# Designing a minibinder against a PhoU domain-containing protein from Gemmatimonadota

Target sequence: MVDLLATLQPMARDPRLLLEMARQARGMLSGALDAFVRGDGALGRDICRRDDSVDALNRSVFRILLTHMMENPHIIGAAMELFLVSRNLERVADLATNIAEDVVFVVEGKTIKHHAEG

Starting binder sequence: GPPLFGPKYETLERGDRTAVMLFFYEPDGTVDAYVILVDANDKTLYHNDEPMTEAEARRKAEELLQ

Folding the sequences together gives this model.
């Protein structure tokens, strides 16, 4: 990490993007696990919808950091580290989405099967 | 490209110029690449706006350093 302050200054004008991405990914994972434990299909569906927001945040982080790297090559090393962080947060959101999808499938599959018998 | 390795960069130097290649890997294995040419004072002399392939980026970096 060569110059954290120089790297963080571009993020300081949009410091909430990476932080918000982290908050959403963590909330999605916690929510997906809660949906799994409680068998809550509605919460599972909500978690699945949140994935689009994390994807949008990831794209915004990419464009902002890329633009800054092209205008200030000094920060490229640190900015690429932040891209790695952003990519890992997207993977956490993907994991949460996969868990949530499984919950919905189990709960709604049972509900649909039971209803179709009636 | 494998998402486990994440985005990477490579540098090529010749004289007082440096070409930096940035590689961003997609889950399907494709690569979006960018090239930034920098002088000895850390000033950007060139960058592509639209992504190119890895092969195109490597060729462009060599061309810019000639």
């Amino acid at each position: 990490m060569v110059d954290l302050l120089a790297t963080l200054q571009p993020m300081a004008r949009d410091p909430r993007l990476l932080l918000e991405m982290a908050r959403q990914a963590r909330g999605m994972l916690s929510g997906a696990l809660d949906a799994f434990v409680r068998g809550d299909g509605a919460l599972g569906r909500d978690i699945c919808r949140r994935d689009d927001s994390v994807d949008a945040l990831n794209r915004s982080v990419f464009r902002i950091l890329l633009t800054h790297m092209m205008e200030n090559p000094h920060i490229i090393g640190a900015a690429m580290e932040l891209f790695l962080v952003s990519r890992n947060l997207e993977r956490v959101a993907d994991l949460a989405t996969n868990i949530a999808e499984d919950v919905v499938f189990v709960v709604e599959g049972k509900t649909i099967k039971h209803h179709a018998e009636g | 490209g494998p998402p486990l390795f994440g985005p990477k960069y490579e540098t090529l130097e010749r004289g007082d110029r440096t070409a930096v290649m940035l590689f961003f890997y997609e889950p399907d294995g494709t690569v979006d690449a960018y090239v930034i040419l920098v002088d000895a004072n850390d000033k950007t002399l060139y960058h592509n706006d639209e992504p190119m392939t890895e092969a195109e980026a490597r060729r462009k970096a060599e061309e810019l350093l000639q």

All structures and binding effects described here were computed, not measured.

## The central strands and their edges

The first mutant put threonine in place of the binder's Pro3, isoleucine in place of Phe24 and proline in place of Tyr34. Pro3 had grazed the target's Arg91, while Phe24 had rested on target Phe62, Met80 and Phe83, and Tyr34 on Phe62, Leu66 and Met70. The combination was predicted to diminish binding sharply. No reliable complex emerged, perhaps because two aromatic rings were lost and proline interrupts a strand's hydrogen bonding.

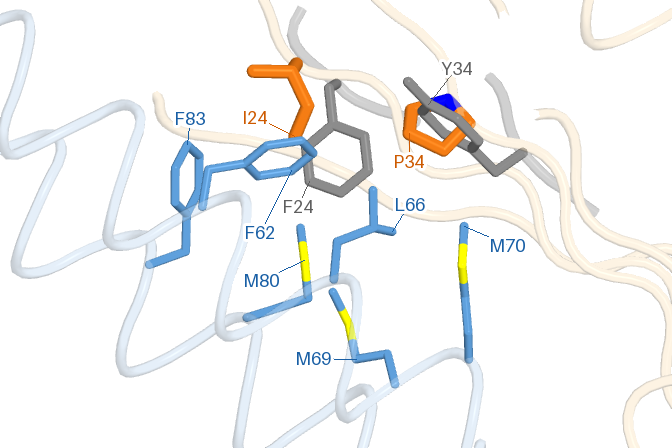
Isoleucine in place of Phe24 and proline in place of Tyr34 near target Phe62, Leu66 and Met80, with old side chains gray, new ones orange and the target's blue. Only one of the repeated predictions is pictured each time, with dashes for its possible hydrogen bonds; the description keeps to bonds found in a majority of the models.

Glycine in place of Leu22 came with lysine in place of His47 and leucine in place of Asn48. Leu22 had touched the target's Met69 and Met80, His47 had met Met70, and Asn48 had skimmed it. Predicted binding fell steeply. The binder's placement became uncertain; glycine may have left a hydrophobic cavity.

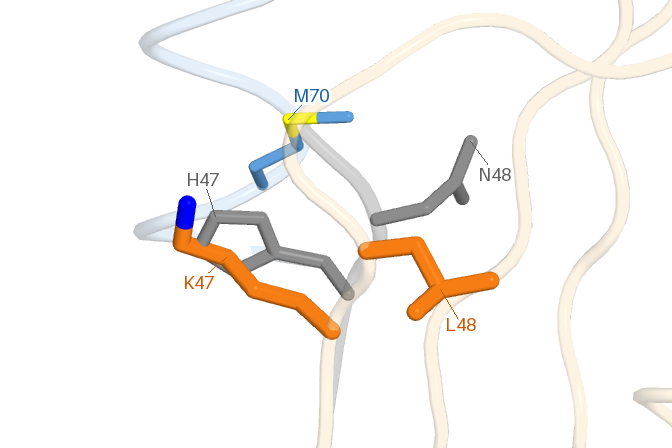
Lysine in place of His47 and leucine in place of Asn48 near target Met70, overlaid on the baseline's pose.

Asparagine in place of Pro7, which lay against target Met80 and Phe83, was predicted to diminish binding. It kept both partners, and the binder's Asp42 gained a hydrogen bond to target His74, so the contacts did not explain the decline.

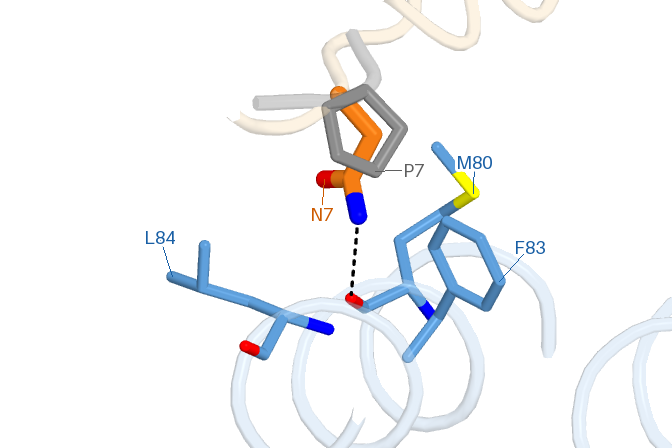
Asparagine in place of Pro7 beside target Met80, Phe83 and Leu84.

Another mutant carried glutamate in place of Val20, asparagine in place of Tyr25 and alanine in place of Ile36. Val20 had contacted target Ile76 and Ile36 target Met70, while Tyr25's backbone had hydrogen-bonded to target Arg87. A large loss of binding was predicted, with no dependable pose. A charge beside Ile76 and thinner coverage of Met70 were plausible causes.

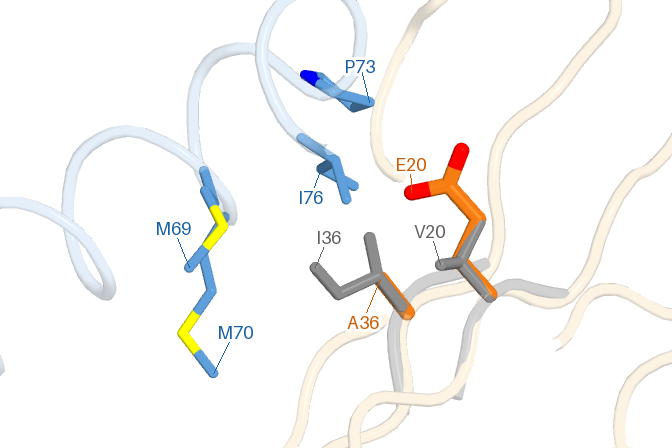
Alanine in place of Ile36 and glutamate in place of Val20 near target Met70 and Ile76, overlaid on the baseline's pose.

Tryptophan in place of Tyr34, tyrosine in place of Val38 and valine in place of His47 were tested together. On the target, Tyr34 had covered Phe62, Leu66 and Met70, Val38 had met Pro73, and His47 Met70. This mutant was predicted to boost binding and became the baseline. Trp34 retained Phe62 and Leu66, and Val47 retained Met70. Tyr38 spanned Pro73 and Ile76 and hydrogen-bonded to the backbone of target Met69, while the binder's Asp42 engaged target Pro73 and His74. Broader coverage probably helped, though no replacement could be credited alone.

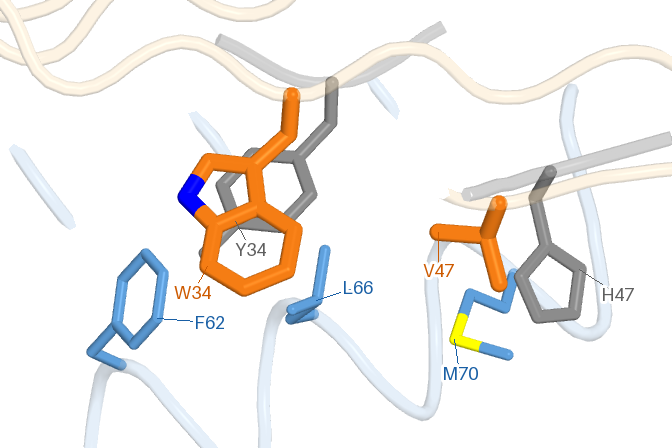
Tryptophan in place of Tyr34 and valine in place of His47 beside target Phe62, Leu66 and Met70.

The next mutant had asparagine in place of Lys8, aspartate in place of Val20 and alanine in place of Ile36. Their respective target contacts had been Met80 (faintly), Ile76, and both Met69 and Met70. These replacements were predicted to diminish binding greatly. Docking was again uncertain, with the same suspects: an acid at position 20 and a shortened side chain at 36.

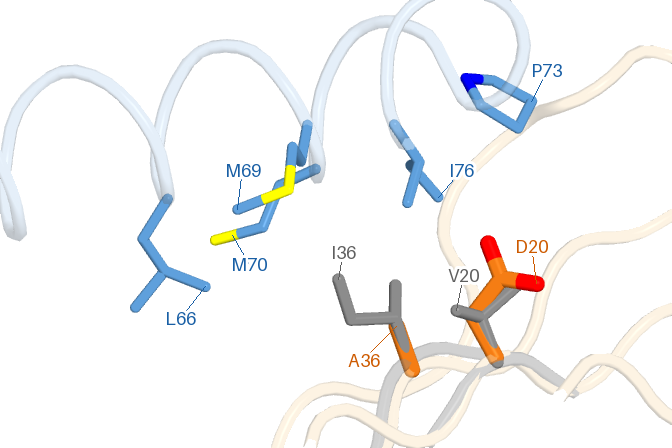
Alanine in place of Ile36 and aspartate in place of Val20 near target Met69, Met70 and Ile76, overlaid on the baseline's pose.

Alanine in place of Leu4 accompanied glutamine in place of Leu22 and aspartate in place of Pro27. Leu4 had lacked a consistent partner, Leu22 had touched target Met69 and Met80, and Pro27 had brushed target Arg87. Modelled binding dropped heavily and no clear pose remained. A polar amide between two methionines may have been costly.

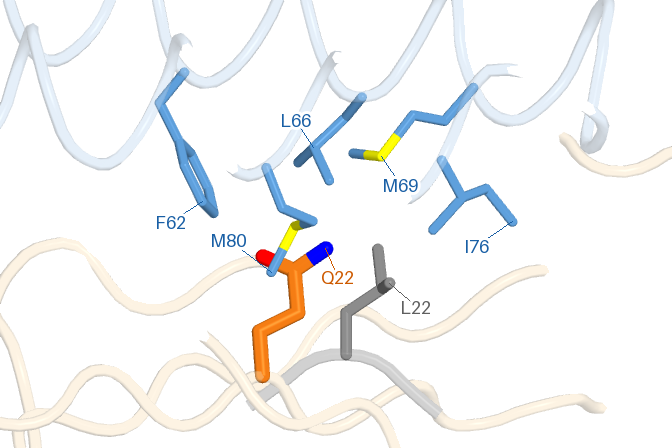
Glutamine in place of Leu22 near target Met69, Ile76 and Met80.

## The third strand

Arginine went in place of Tyr38, which had contacted target Pro73 and Ile76 and the Met69 backbone. This alone was predicted to diminish binding severely. The complex could not be placed reliably, suggesting that a flexible, charged chain was a poor substitute for a ring on this nonpolar patch.

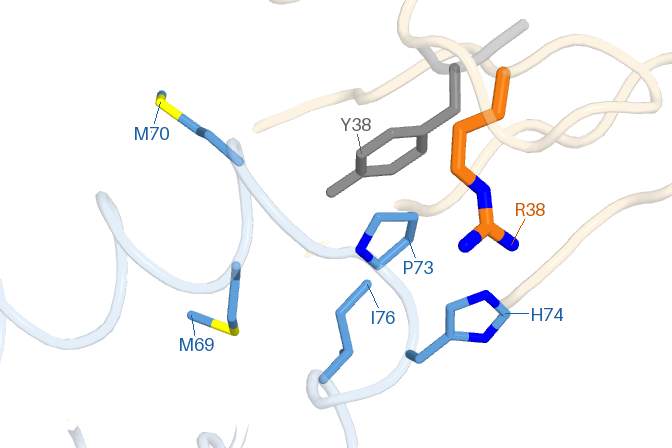
Arginine in place of Tyr38 near target Met69, Pro73 and Ile76.

With methionine in place of Trp34, the residue covering target Phe62 and Leu66, predicted binding fell far below the baseline. No trustworthy pose was found. Methionine is hydrophobic too, so the site probably needed the broad, rigid face that tyrosine and tryptophan offer.

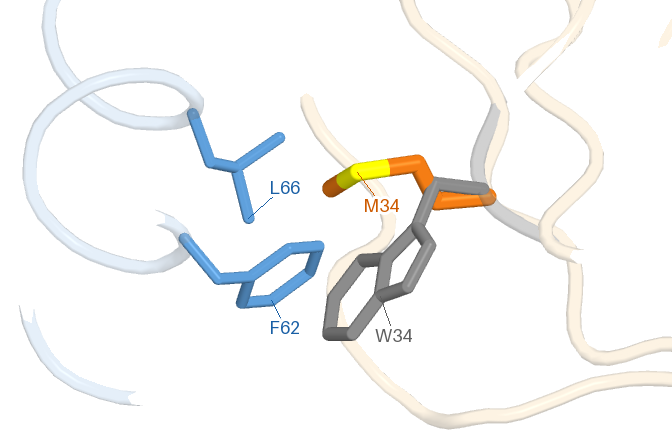
Methionine in place of Trp34 near target Phe62 and Leu66, overlaid on the baseline's pose.

Tryptophan in place of Tyr38, the partner of target Met69, Pro73 and Ile76, was predicted to diminish binding. The indole kept Pro73 and Ile76 and contacted Met70, but its hydrogen bond went to the backbone of Met70 instead of Met69. A ring seemed to preserve the pose, with tyrosine's geometry fitting better.

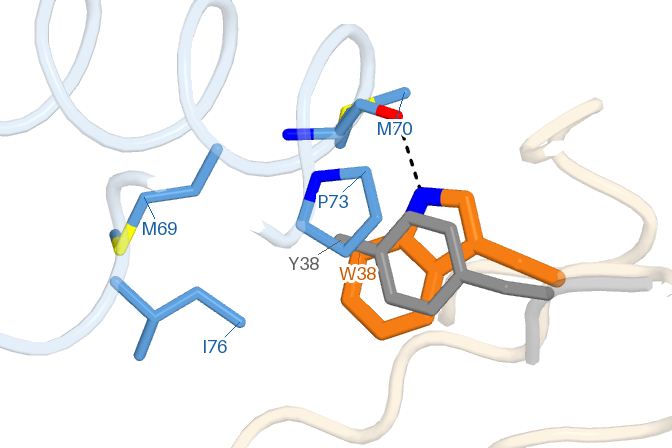
Tryptophan in place of Tyr38 beside target Met69, Met70, Pro73 and Ile76.

## The loops and neighboring strands

One mutant combined aspartate in place of both Leu4 and Phe5 with tryptophan in place of Val20. Leu4 had held no stable contact, Phe5 had grazed target Arg87 and Arg91, and Val20 had touched target Ile76. Weaker binding was predicted. Asp5 formed a salt bridge with Arg91 and Trp20 added target Pro73, but the binder's Tyr9 lost Ile76 and its Ile36 lost target Met69. The bulky indole may have crowded its neighbors.

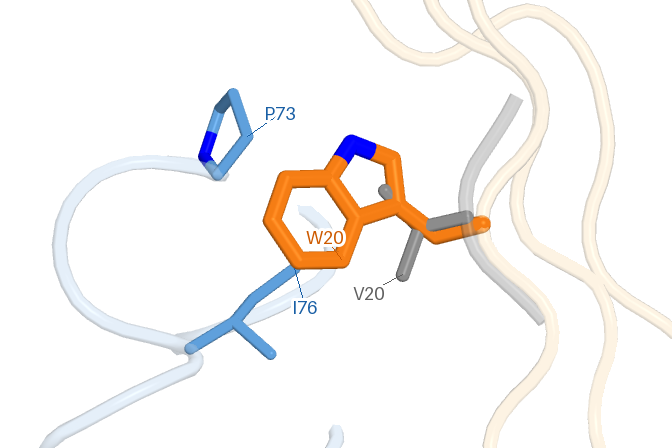
Tryptophan in place of Val20 beside target Pro73 and Ile76.

Methionine in place of Leu22 was joined by isoleucine in place of Tyr38 and phenylalanine in place of Asp42. On the target, Leu22 had met Met69 and Met80; Tyr38, Met69, Pro73 and Ile76; and Asp42, Pro73 and His74. The set was predicted to diminish binding markedly. Its pose was unresolved, possibly because the side chains of Tyr38 and Asp42 were no longer there to form hydrogen bonds.

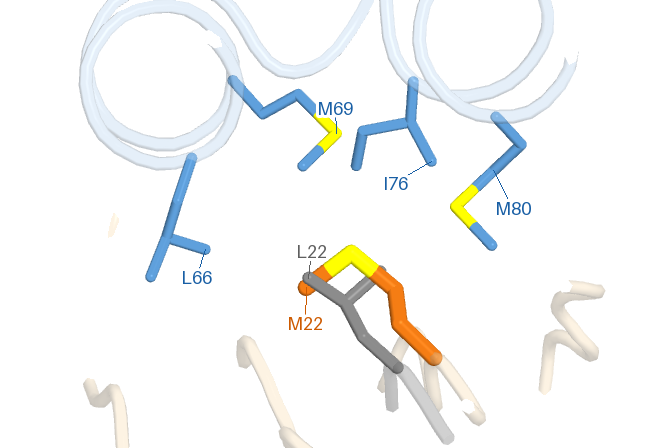
Methionine in place of Leu22 near target Leu66, Met69, Ile76 and Met80.

Next came isoleucine in place of Phe5, serine in place of Gly6 and alanine in place of Thr44. Phe5 had skimmed target Arg87 and Arg91, Gly6 had skimmed target Leu84, and Thr44 had hydrogen-bonded to the backbone of target Met70. A boost in binding was predicted, making this the baseline. Ala44 lay against Met70, while Ile5 and Ser6 only brushed Leu84. The binder's Leu4 now met Leu84 and Arg87, and its Pro2 backbone hydrogen-bonded to Arg91. This better-seated N-terminal loop may have outweighed the binder's Pro7 losing target Phe83 and its Tyr38 losing target Ile76.

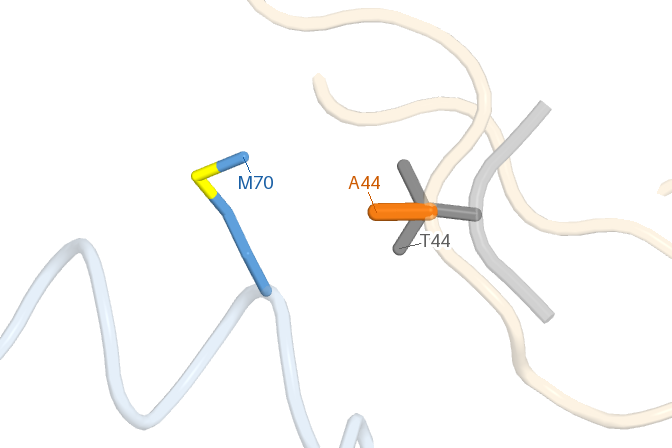
Alanine in place of Thr44 beside target Met70.

Phenylalanine in place of Leu22, which touched target Met69 and Met80, was predicted to diminish binding. The contacts were unchanged and offered no explanation, though the ring may have fitted less comfortably.

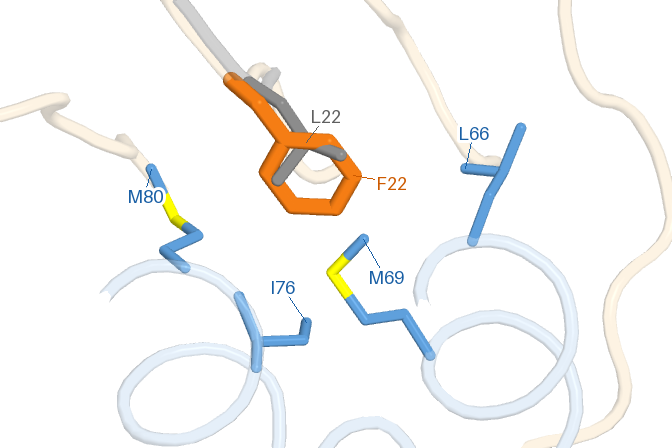
Phenylalanine in place of Leu22 near target Leu66, Met69, Ile76 and Met80.

Glutamate was tried in place of Val47, by then in contact with target Leu66 and Met70. Computed binding declined. Glu47 kept only Met70, and the binder's Leu4, Ile36 and Tyr38 lost target Leu84, Met69 and Met70, respectively. A carboxylate was probably ill suited to these nonpolar neighbors.

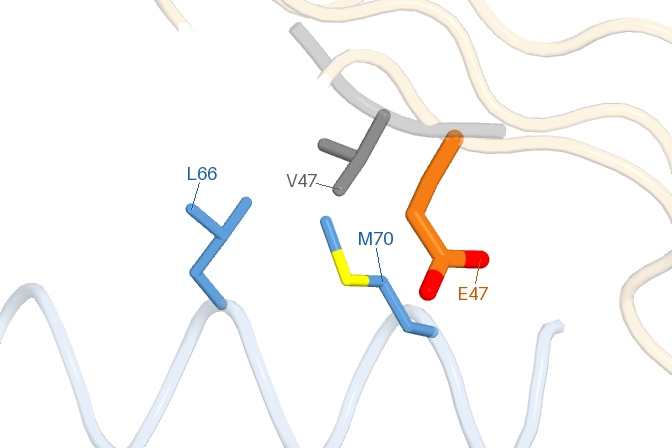
Glutamate in place of Val47 beside target Leu66 and Met70.

## The first and second strands

Asparagine in place of Pro7 was tested on the current baseline, where the proline rested on target Met80 and Leu84. It was predicted to boost binding and was carried forward. Asn7 kept both partners and hydrogen-bonded to target Arg87 and the Met80 backbone. The binder's Ile5 settled against target Leu84, Arg87 and Asn88, while Pro2 and Leu4 lost their contacts. Asn7 had lacked these hydrogen bonds in the starting design, so the intervening replacements, perhaps those at positions 5 and 6, had likely positioned it to form them.

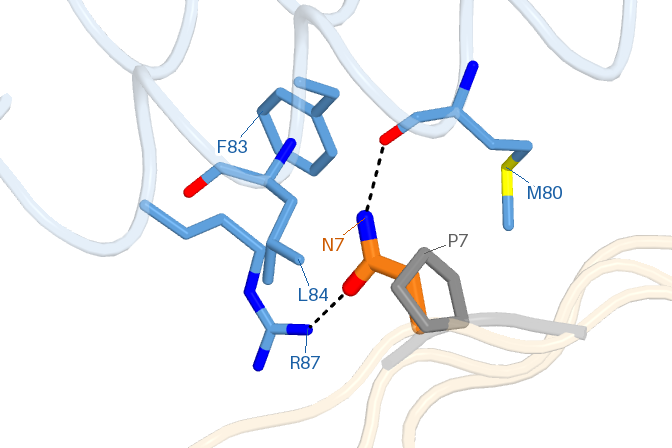
Asparagine in place of Pro7 beside target Met80, Phe83, Leu84 and Arg87.

A further mutant had phenylalanine in place of Leu22, methionine in place of Phe24 and glutamate in place of Asp42. Their target partners had been Met69 and Met80 for Leu22; Phe62, Met80 and Phe83 for Phe24; and Pro73 and His74 for Asp42. Together they were predicted to diminish binding. Phe22 added target Phe62 and Leu66, and Glu42 kept the His74 hydrogen bond, but both Met24 and the binder's Tyr9 lost Met80. Poorer enclosure of that methionine may have been responsible.

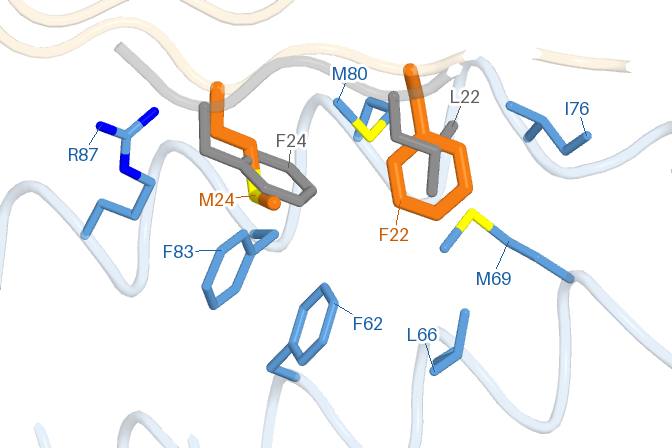
Phenylalanine in place of Leu22 and methionine in place of Phe24 near target Phe62, Met80 and Phe83.

## The whole interface

The best design carried Ile5, Ser6, Asn7, Trp34, Tyr38, Ala44 and Val47. It was predicted to bind far better than the starting design, with a confidently modelled interface.

Final binder sequence: GPPLISNKYETLERGDRTAVMLFFYEPDGTVDAWVILYDANDKALYVNDEPMTEAEARRKAEELLQ

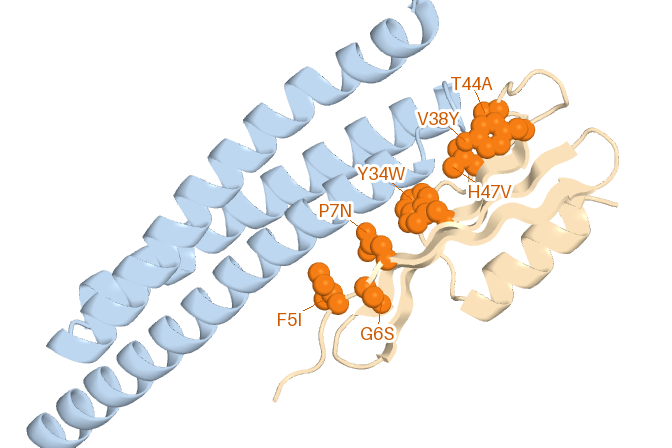
The final complex, with the target pale blue, the binder pale orange and side chains that differ from the start as orange spheres.

The predictions favored a hydrophobic sheet laid across the target's helices. Binder position 34 called for a broad aromatic over target Phe62 and Leu66, and position 38 for tyrosine by Pro73 and the Met69 backbone. The binder's Tyr9, Leu22 and Phe24 enclosed target Met80, with leucine preferred to phenylalanine at 22. Compact nonpolar residues at binder positions 20, 36, 44 and 47 covered target Ile76, Met70 and Leu66.

Polar contacts were favored at the rim: the binder's Asp42 with target His74, and its Asn7, Glu26 and the backbones of Ser6 and Tyr25 with target Arg87, with Ile5 packed alongside. Asn7 paid off only in a setting where it made hydrogen bonds. The predictions argued against charges at positions 38 and 47 and against losing the ring at 34. Less directly, from combined replacements, they also disfavored acids or bulk at 20, glycine or glutamine at 22, nonaromatic residues at 24 and alanine at 36.